Substitutions in a minibinder against ribonuclease P protein

The target is the protein component of bacterial ribonuclease P.

Target sequence: MLASKYRLKKRMNFARCEIDGRLIQSRSFGVEIYDRKDKDNSRFGFIISTRISKKAVVRNKIKRTISDYIRININMIKNGLDVVFLIKPAILKLNKEQIENEIYEIIIKNLQK

Starting binder, 63 residues: QELPFSEEEKQEMYEIFMAGFDDYLKEYRRRNGGNVSPEELREMRRKFERRYAEFFAAALEEQ

Predicted starting complex, target first:
């Protein structure tokens, strides 16, 4: 799990990513990135429809898979970013390794120092 | 091969984004002396609607 300081909070901050950030498309999710242009910790958030799964345990497992991989790699990620993962139904067809490979590509291409 | 978004999923995502847009507008007004010109509001709405459409269009194309 990500520490609280790396969690994106408040709906306004999520909307800022959508309106003022950029969108990177991937198979399992869209990733919205807003550069705050400060030196504080990057913050990560998730938007996942209850229609993907009615079961909270499934939705939380998706969030945990992504956030744990980010946590392990946090030191290679630049500061000052607000990042929102917009989860797609296709994620239900992928295993943990496949999801982690997608996140790795996002990090290398868009988020690394 | 691809699981497209249902119309119900799209509607739920839209509602989440619209709630966020309202909060974004409040913060923008606060920073700018309470005023948002009609042109500024239209531009913000265009950005929001374009991003919403862009996300779902790409999901469909991946089918």
């Amino acid at each position: 799990m990500l520490a609280s300081k790396y969690r994106l909070k408040k709906r306004m901050n999520f909307a800022r990513c959508e309106i003022d950030g950029r969108l990177i498309q991937s198979r399992s999710f869209g990733v919205e990135i807003y550069d705050r242009k400060d030196k504080d910790n990057s913050r990560f958030g998730f938007i996942i429809s209850t229609r993907i799964s009615k079961k909270a345990v499934v939705r939380n497992k998706i969030k945990r898979t992504i956030s744990d991989y980010i946590r392990i790699n946090i030191n290679m990620i630049k500061n000052g970013l607000d990042v929102v993962f917009l989860i797609k139904p296709a994620i239900l067809k992928l295993n943990k390794e496949q999801i982690e490979n997608e996140i790795y590509e996002i990090i290398i291409k868009n988020l690394q120092k | 091969q691809e699981l497209p978004f249902s119309e119900e999923e799209k509607q739920e995502m839209y509602e989440i984004f619209m709630a966020g847009f309202d909060d974004y507008l409040k913060e923008y007004r606060r920073r700018n002396g309470g005023n948002v010109s009609p042109e500024e509001l239209r531009e913000m709405r265009r950005k929001f609607e374009r991003r919403y459409a862009e996300f779902f269009a790409a999901a469909l194309e991946e089918q």

Every structure and binding effect described here is a computed prediction, and none is a measurement.

The first candidate, p.Glu9Gln/p.Phe17Tyr, is predicted to underperform the reference, which is the best design so far and here the starting binder. Originally, binder Glu9 lies against target Arg51, and binder Phe17 against target Glu18, Ile47 and Leu86. The candidate cannot be placed reliably, so its contacts are unknown. Losing a charge beside an arginine could be costly, as could adding a hydroxyl near hydrophobic residues.

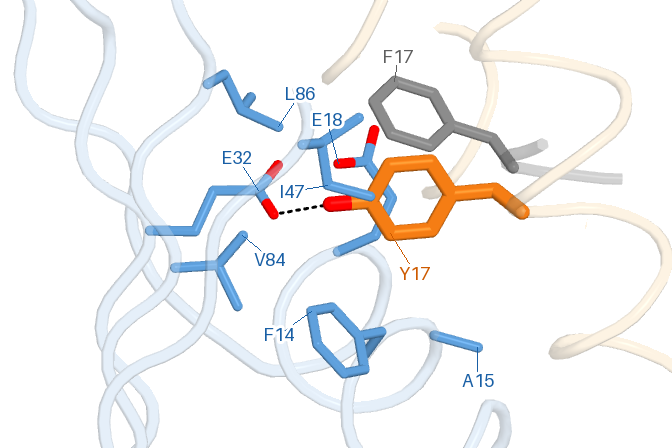
Binder p.Phe17Tyr near target Glu18, Glu32, Ile47 and Leu86, with the old side chain gray, the new one orange and target residues blue. The close-ups each come from a single predicted structure, whose polar contacts are dashed; the discussion ignores those that don't recur across predictions.

Candidate p.Met13Lys/p.Tyr24Asn is expected to bind far more loosely than the reference. Binder Met13 touches target Ile47, while binder Tyr24 covers target Ala15, Arg16, Ile19 and Asp20 and hydrogen bonds to the last. No dependable complex emerges. Lysine brings charge to a hydrophobic contact and asparagine offers much less surface than a ring, so either could be responsible.

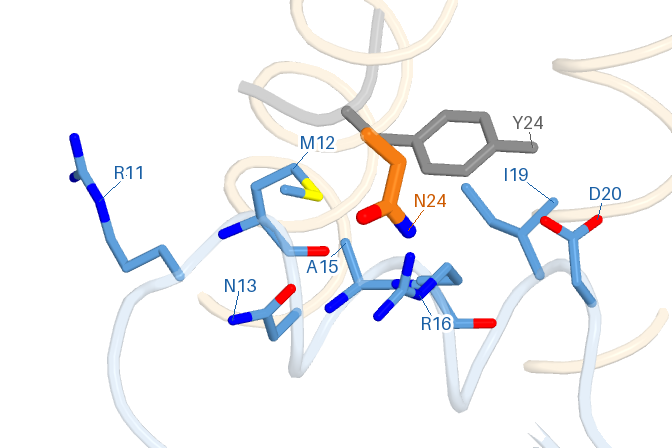
Binder p.Tyr24Asn, laid onto the earlier design's pose, near target Ala15, Arg16, Ile19 and Asp20.

With p.Ala19Asn/p.Arg51Glu, computed binding comes out far weaker than for the reference. Binder Ala19 rests against target Arg11. Binder Arg51 hydrogen bonds to the backbone of target Glu18 and Gly21 and touches target Arg22 and Leu23. The new pose is uncertain, but glutamate cannot donate those bonds and would put negative charge near target Glu18, a plausible liability.

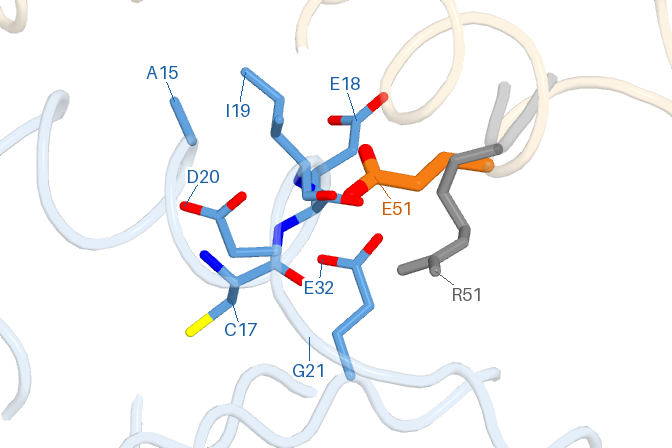
Binder p.Arg51Glu, laid onto the earlier design's pose, near target Glu18, Gly21 and Glu32.

Next to the reference, the p.Met13Leu/p.Gly20His variant is predicted to bind far better. Both positions are in the binder's first helix. Where Gly20 only grazes the target, His20 reaches target Arg11, Phe14, Ala15, Glu18 and Ile47, hydrogen bonding to Glu18. Binder residue 13 shifts from target Ile47 to Ser49. Binder Lys47 gains a salt bridge to target Asp20, and binder Asp23 loses one to target Arg11. Filling the space beside glycine is the likeliest explanation, although leucine may contribute. This candidate becomes the reference.

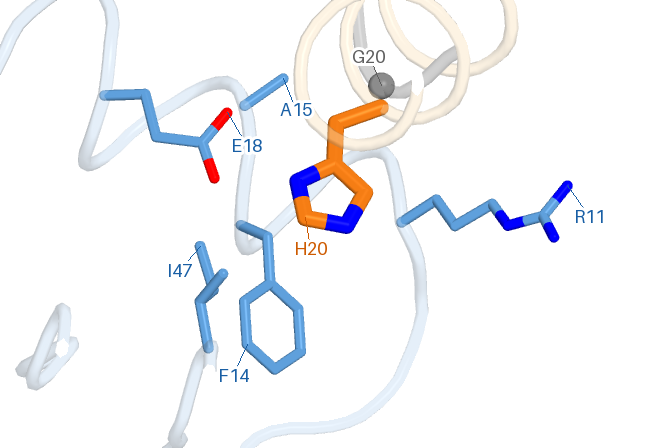
Binder p.Gly20His among target Arg11, Phe14, Ala15, Glu18 and Ile47.

Think of p.His20Glu/p.Glu54Val as a large predicted downgrade to binding. It removes the histidine's contacts and alters binder Glu54, which lies against target Leu23 from the second helix. The complex cannot be modelled with confidence. A carboxylate at binder position 20 would probably repel target Glu18, though the valine is not tested separately. The reference stands.

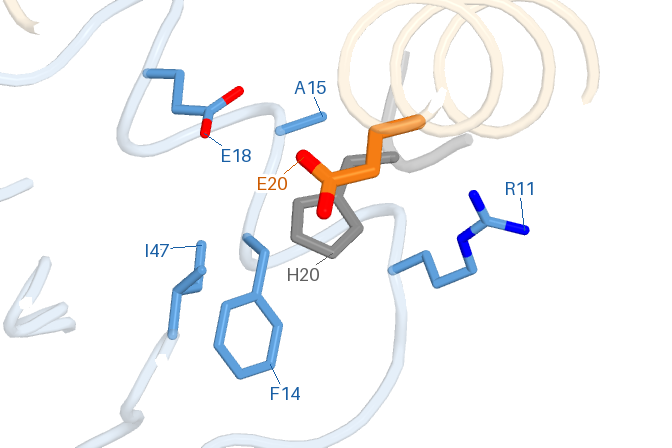
Binder p.His20Glu among target Arg11, Phe14, Ala15, Glu18 and Ile47.

The substitution set p.Glu9Ser/p.Glu27Ser is predicted to match the reference. Binder Ser9 keeps the contact with target Arg51 and adds a hydrogen bond to target Ser49, while binder Ser27 still touches target Met12. Neither negative charge appears essential. The serines are not carried forward.

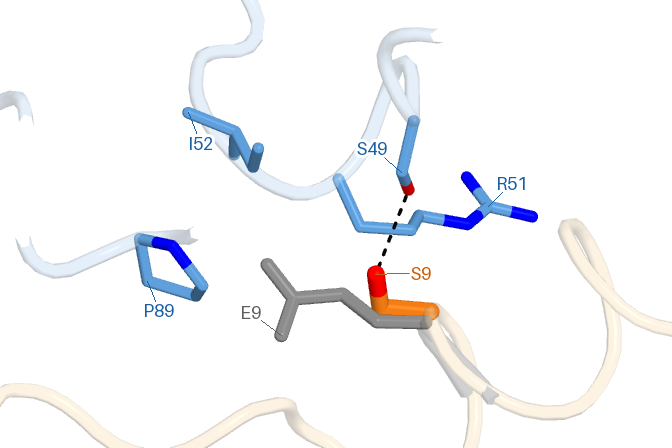
Binder p.Glu9Ser near target Ser49 and Arg51.

Candidate p.Lys10Arg/p.Glu62Pro is expected to bind on a par with the reference. Binder position 10 has no lasting target contact with either side chain. Near the binder's C-terminus, Pro62 gives up the glutamate's salt bridge to target Lys88, and elsewhere binder Glu9 picks up target Ser49. The bridge seems dispensable, as exposed ion pairs often are. The reference is unchanged.

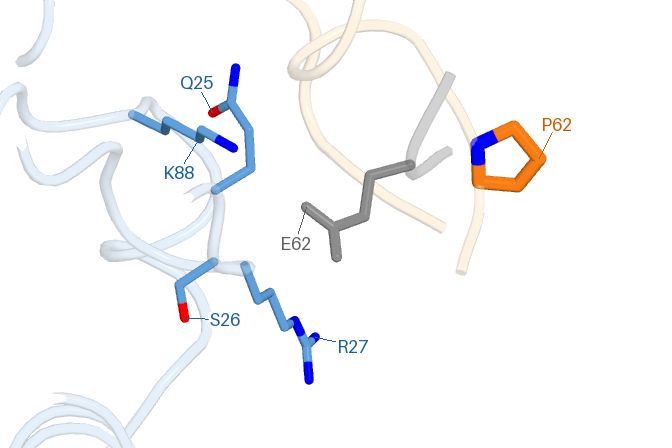
Binder p.Glu62Pro near target Gln25, Arg27 and Lys88.

With p.Phe5Ala/p.Lys47His, predicted binding comes out far weaker than for the reference. In the binder's N-terminal loop, Phe5 lies against target Lys88 and Pro89, whereas alanine makes no steady contact. Binder His47 still touches target Ile19 and hydrogen bonds to its backbone, but lacks the salt bridge to target Asp20. Binder His20 also loses target Ile47, and binder Phe55 loses target Lys88. The ring may anchor the loop, though the lost charge could matter too.

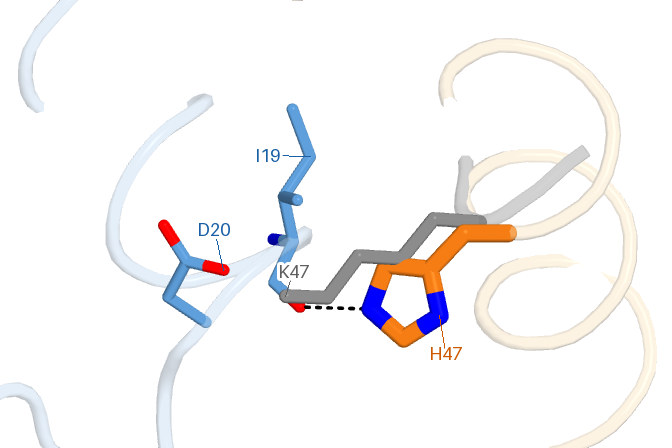
Binder p.Lys47His beside target Ile19 and Asp20.

Next to the reference, the p.Leu3Tyr/p.Leu13Asp variant binds far worse in the prediction. Binder Leu3 sits against target Pro89, Leu92 and Lys93, and binder Leu13 against target Ser49. No trustworthy pose is found. Tyrosine may crowd the loop contact, while aspartate is a poor helix former and, like lysine earlier, places charge at position 13.

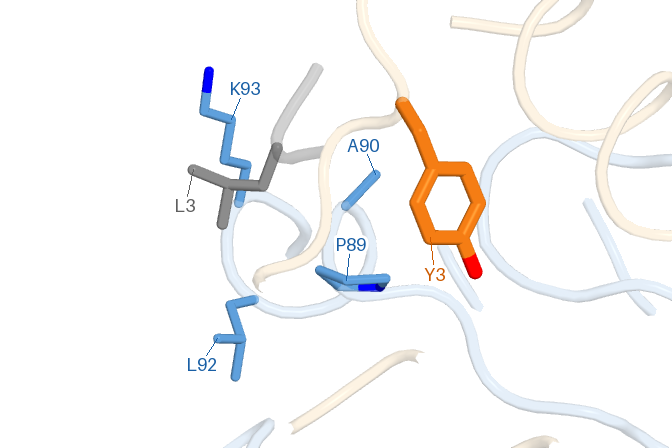
Binder p.Leu3Tyr, laid onto the earlier design's pose, near target Pro89, Leu92 and Lys93.

Think of p.Ala19Gly/p.Phe48Val as a predicted upgrade to binding. Binder Gly19 makes a backbone hydrogen bond to target Arg11 in place of alanine's simple contact. Binder Val48 settles against target Ile19, which the phenylalanine only brushes. Binder Arg51 gains target Arg22, but binder Phe17 loses target Ile47, binder His20 loses its packing against target Glu18, and binder Tyr24 loses its hydrogen bond to target Asp20. Smaller residues may let the helices seat better, although these mixed changes do not clearly explain the gain. Both substitutions enter the reference.

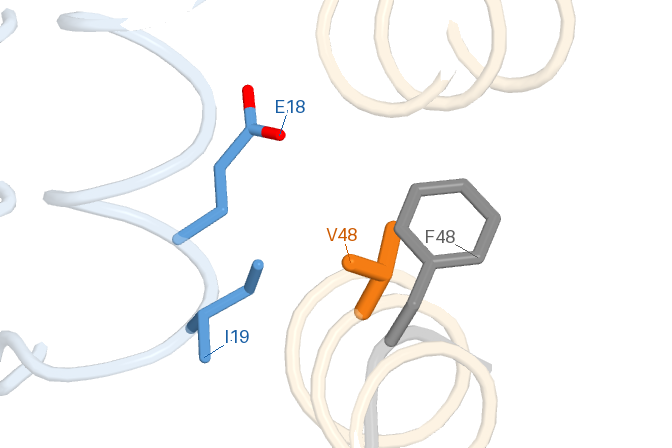
Binder p.Phe48Val beside target Glu18 and Ile19.

The substitution set p.Phe17Leu/p.Tyr24Leu is predicted to fall far short of the reference. Binder Leu17 keeps target Glu18 but loses Leu86. Binder Leu24 keeps target Met12 and Ala15 but no longer reaches Arg16 or Ile19. Hydrophobicity alone seems insufficient, and one or both positions probably need the reach of an aromatic ring.

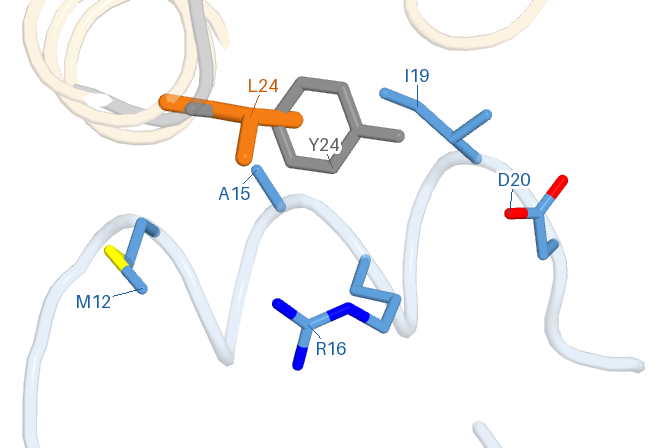
Binder p.Tyr24Leu near target Met12, Ala15, Arg16 and Ile19.

Candidate p.Asp23Gln/p.Arg51Gly is expected to bind more loosely than the reference. Binder Asp23, which in this reference again forms a salt bridge to target Arg11, touches target Met12 as well; glutamine retains only a contact with Arg11. Binder Gly51 scarcely meets target Glu18, giving up arginine's backbone hydrogen bonds and its contacts with target Arg22, Leu23 and Glu32. Both substitutions strip away interactions, so the cost may be shared.

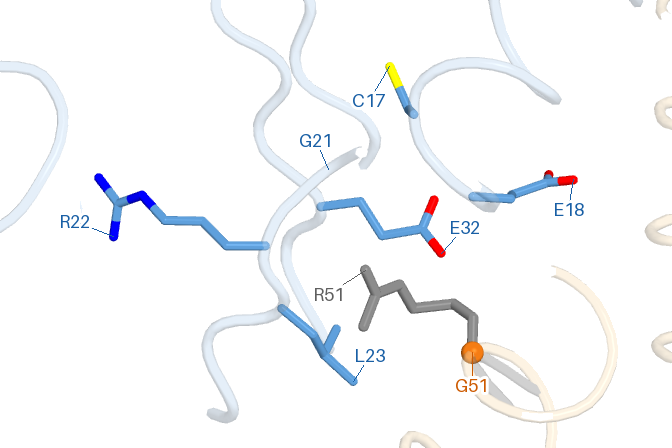
Binder p.Arg51Gly near target Glu18, Gly21, Arg22, Leu23 and Glu32.

With p.Asp23Glu/p.Tyr24Glu, modelled binding comes out far weaker than for the reference. Binder Glu23 touches target Arg11 but loses the salt bridge and target Met12, despite keeping its charge. Binder Glu24 loses target Arg16 and Ile19, just as leucine does, and binder Phe21 also parts from Ile19. Uncovering that isoleucine may account for much of the decline.

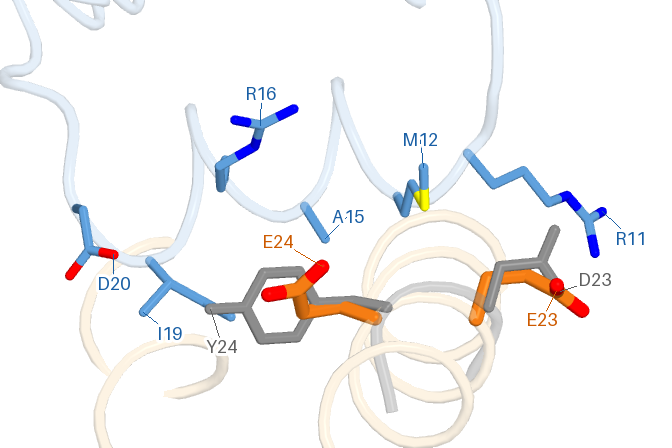
Binder p.Asp23Glu/p.Tyr24Glu near target Arg11, Met12, Ala15, Arg16 and Ile19.

Next to the reference, the p.Tyr24Phe/p.Phe55Leu variant is predicted to bind about equally well. Binder Phe24 preserves tyrosine's contacts with target Met12, Ala15, Arg16 and Ile19, suggesting that the ring matters more than the hydroxyl. Binder Leu55 keeps target Leu86 and gains Leu23, while losing Gly30, Lys88 and a backbone hydrogen bond to Gln25. Neither substitution is kept.

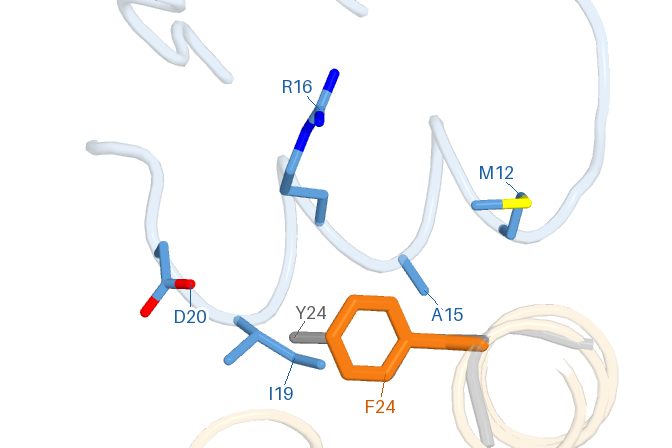
Binder p.Tyr24Phe against target Met12, Ala15, Arg16 and Ile19.

Think of p.Glu2Tyr/p.Phe17Tyr as a downgrade to predicted binding. Binder Glu2 has a salt bridge to target Arg27, whereas Tyr2 makes no stable contact. Binder Tyr17 keeps target Glu18 and Leu86 and adds a hydrogen bond to target Glu32. That bond may not repay the cost of shielding a hydroxyl from water, which would also fit the first candidate, but the lost bridge is another possible cause.

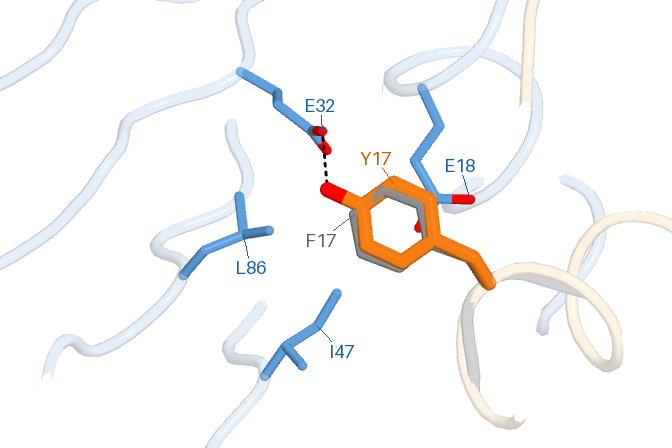
Binder p.Phe17Tyr among target Glu18, Glu32, Ile47 and Leu86.

The substitution set p.Tyr24Ile/p.Lys47Leu is predicted to underperform the reference by a wide margin. Both original binder residues touch target Ile19, with Tyr24 also covering target Met12, Ala15 and Arg16. The candidate's placement is unresolved. Isoleucine probably cannot span this patch, in keeping with the other nonaromatic replacements, and the leucine's share is unknown.

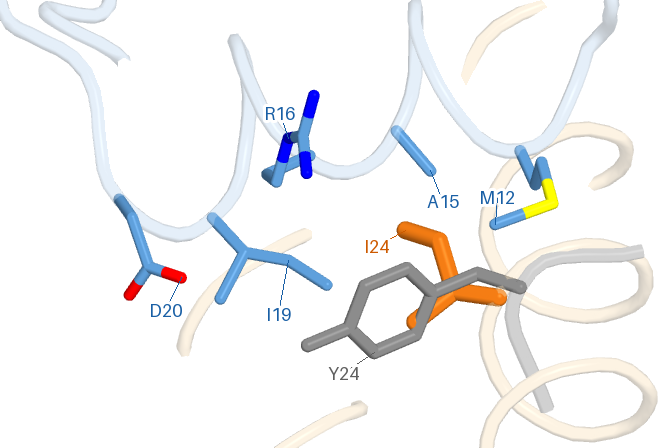
Binder p.Tyr24Ile, laid onto the earlier design's pose, near target Met12, Ala15, Arg16 and Ile19.

Candidate p.Phe21Trp/p.Phe55Tyr is expected to bind more tightly than the reference. Binder Trp21 keeps the contact with target Ile19, using a larger ring. Binder Tyr55 retains target Gly30 and Leu86 and gains Leu23 and Glu32, giving up Lys88 and the backbone bond to Gln25. Binder Phe5 now reaches target Leu86 and binder Phe17 regains target Ile47, while binder Arg51 and Glu54 shed some contacts. Fuller coverage of the target's hydrophobic strand residues may explain the gain, though neither substitution is isolated. This becomes the reference.

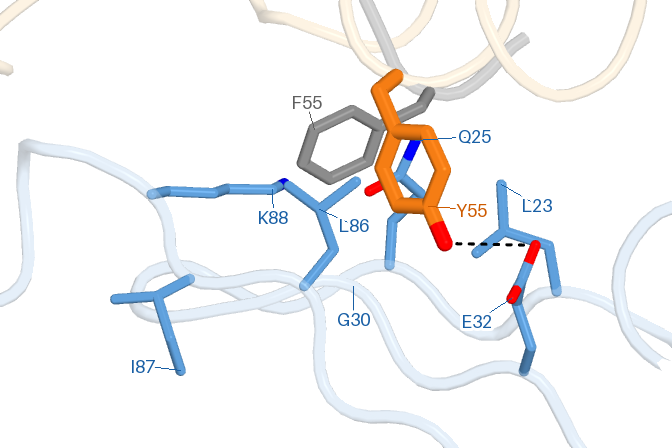
Binder p.Phe55Tyr among target Leu23, Gly30, Glu32 and Leu86.

With p.Phe5Leu/p.Tyr24Phe, computed binding comes out far weaker than for the reference. Binder Phe5 contacts target Leu86, Lys88 and Pro89, and binder Tyr24 covers its usual patch from target Met12 to Ile19. The candidate yields no reliable arrangement. Phe24 appears tolerated in an earlier background and Ala5 accompanies a large loss, so suspicion falls mainly on removing the ring at position 5.

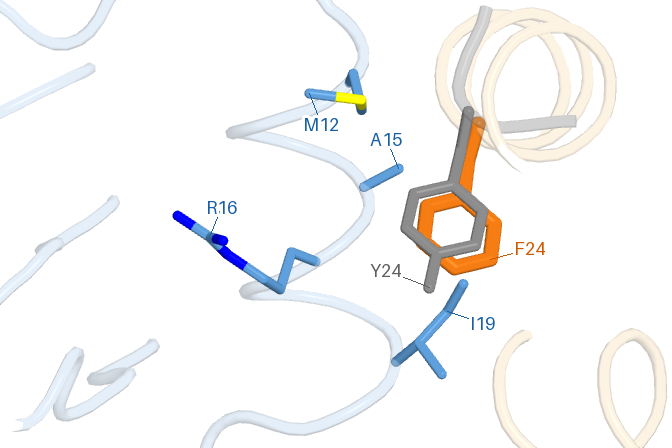
Binder p.Tyr24Phe near target Met12, Ala15, Arg16 and Ile19.

The best design overall carries p.Met13Leu/p.Ala19Gly/p.Gly20His/p.Phe21Trp/p.Phe48Val/p.Phe55Tyr. Its interface is modelled confidently, and it is predicted to bind far better than the starting binder.

Final sequence: QELPFSEEEKQELYEIFMGHWDDYLKEYRRRNGGNVSPEELREMRRKVERRYAEYFAAALEEQ

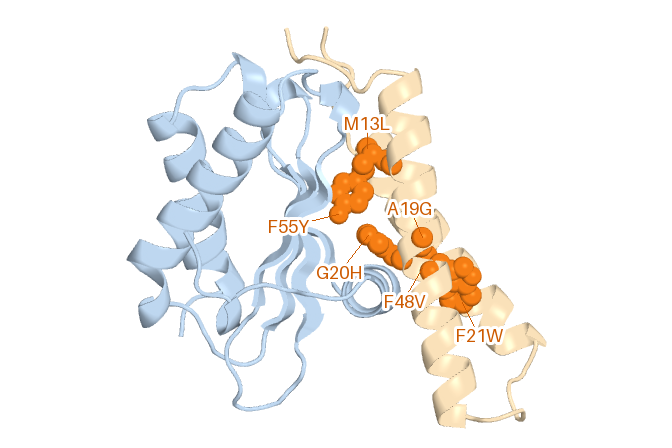
The whole final complex, with the target pale blue, the binder pale orange and side chains that differ from the start as orange spheres.

The predictions favor a binder that covers the target's hydrophobic patches with rings, although paired substitutions leave each position's role an inference. In the first helix they favor His20 beside target Phe14, Glu18 and Ile47, Phe17 against target Ile47 and Leu86, and an aromatic residue at 24 spanning target Met12 to Ile19. Binder Trp21 and the compact Val48 also surround target Ile19, and the best design has Leu13 by target Ser49 and glycine at 19. In the second helix, they favor Arg51, which donates hydrogen bonds to the target backbone and forms a salt bridge with target Glu32, and Tyr55 over target Leu23 and Leu86. The binder's loop does best with Leu3 and Phe5 around target Pro89.

The predictions disfavor charge at binder position 13, acidic residues at 20 and 51, nonaromatic residues at 5 and 24, and tyrosine or leucine at 17. Peripheral charges at binder positions 9, 27 and 62 appear replaceable, and an extra hydrogen bond alone does not ensure stronger predicted binding.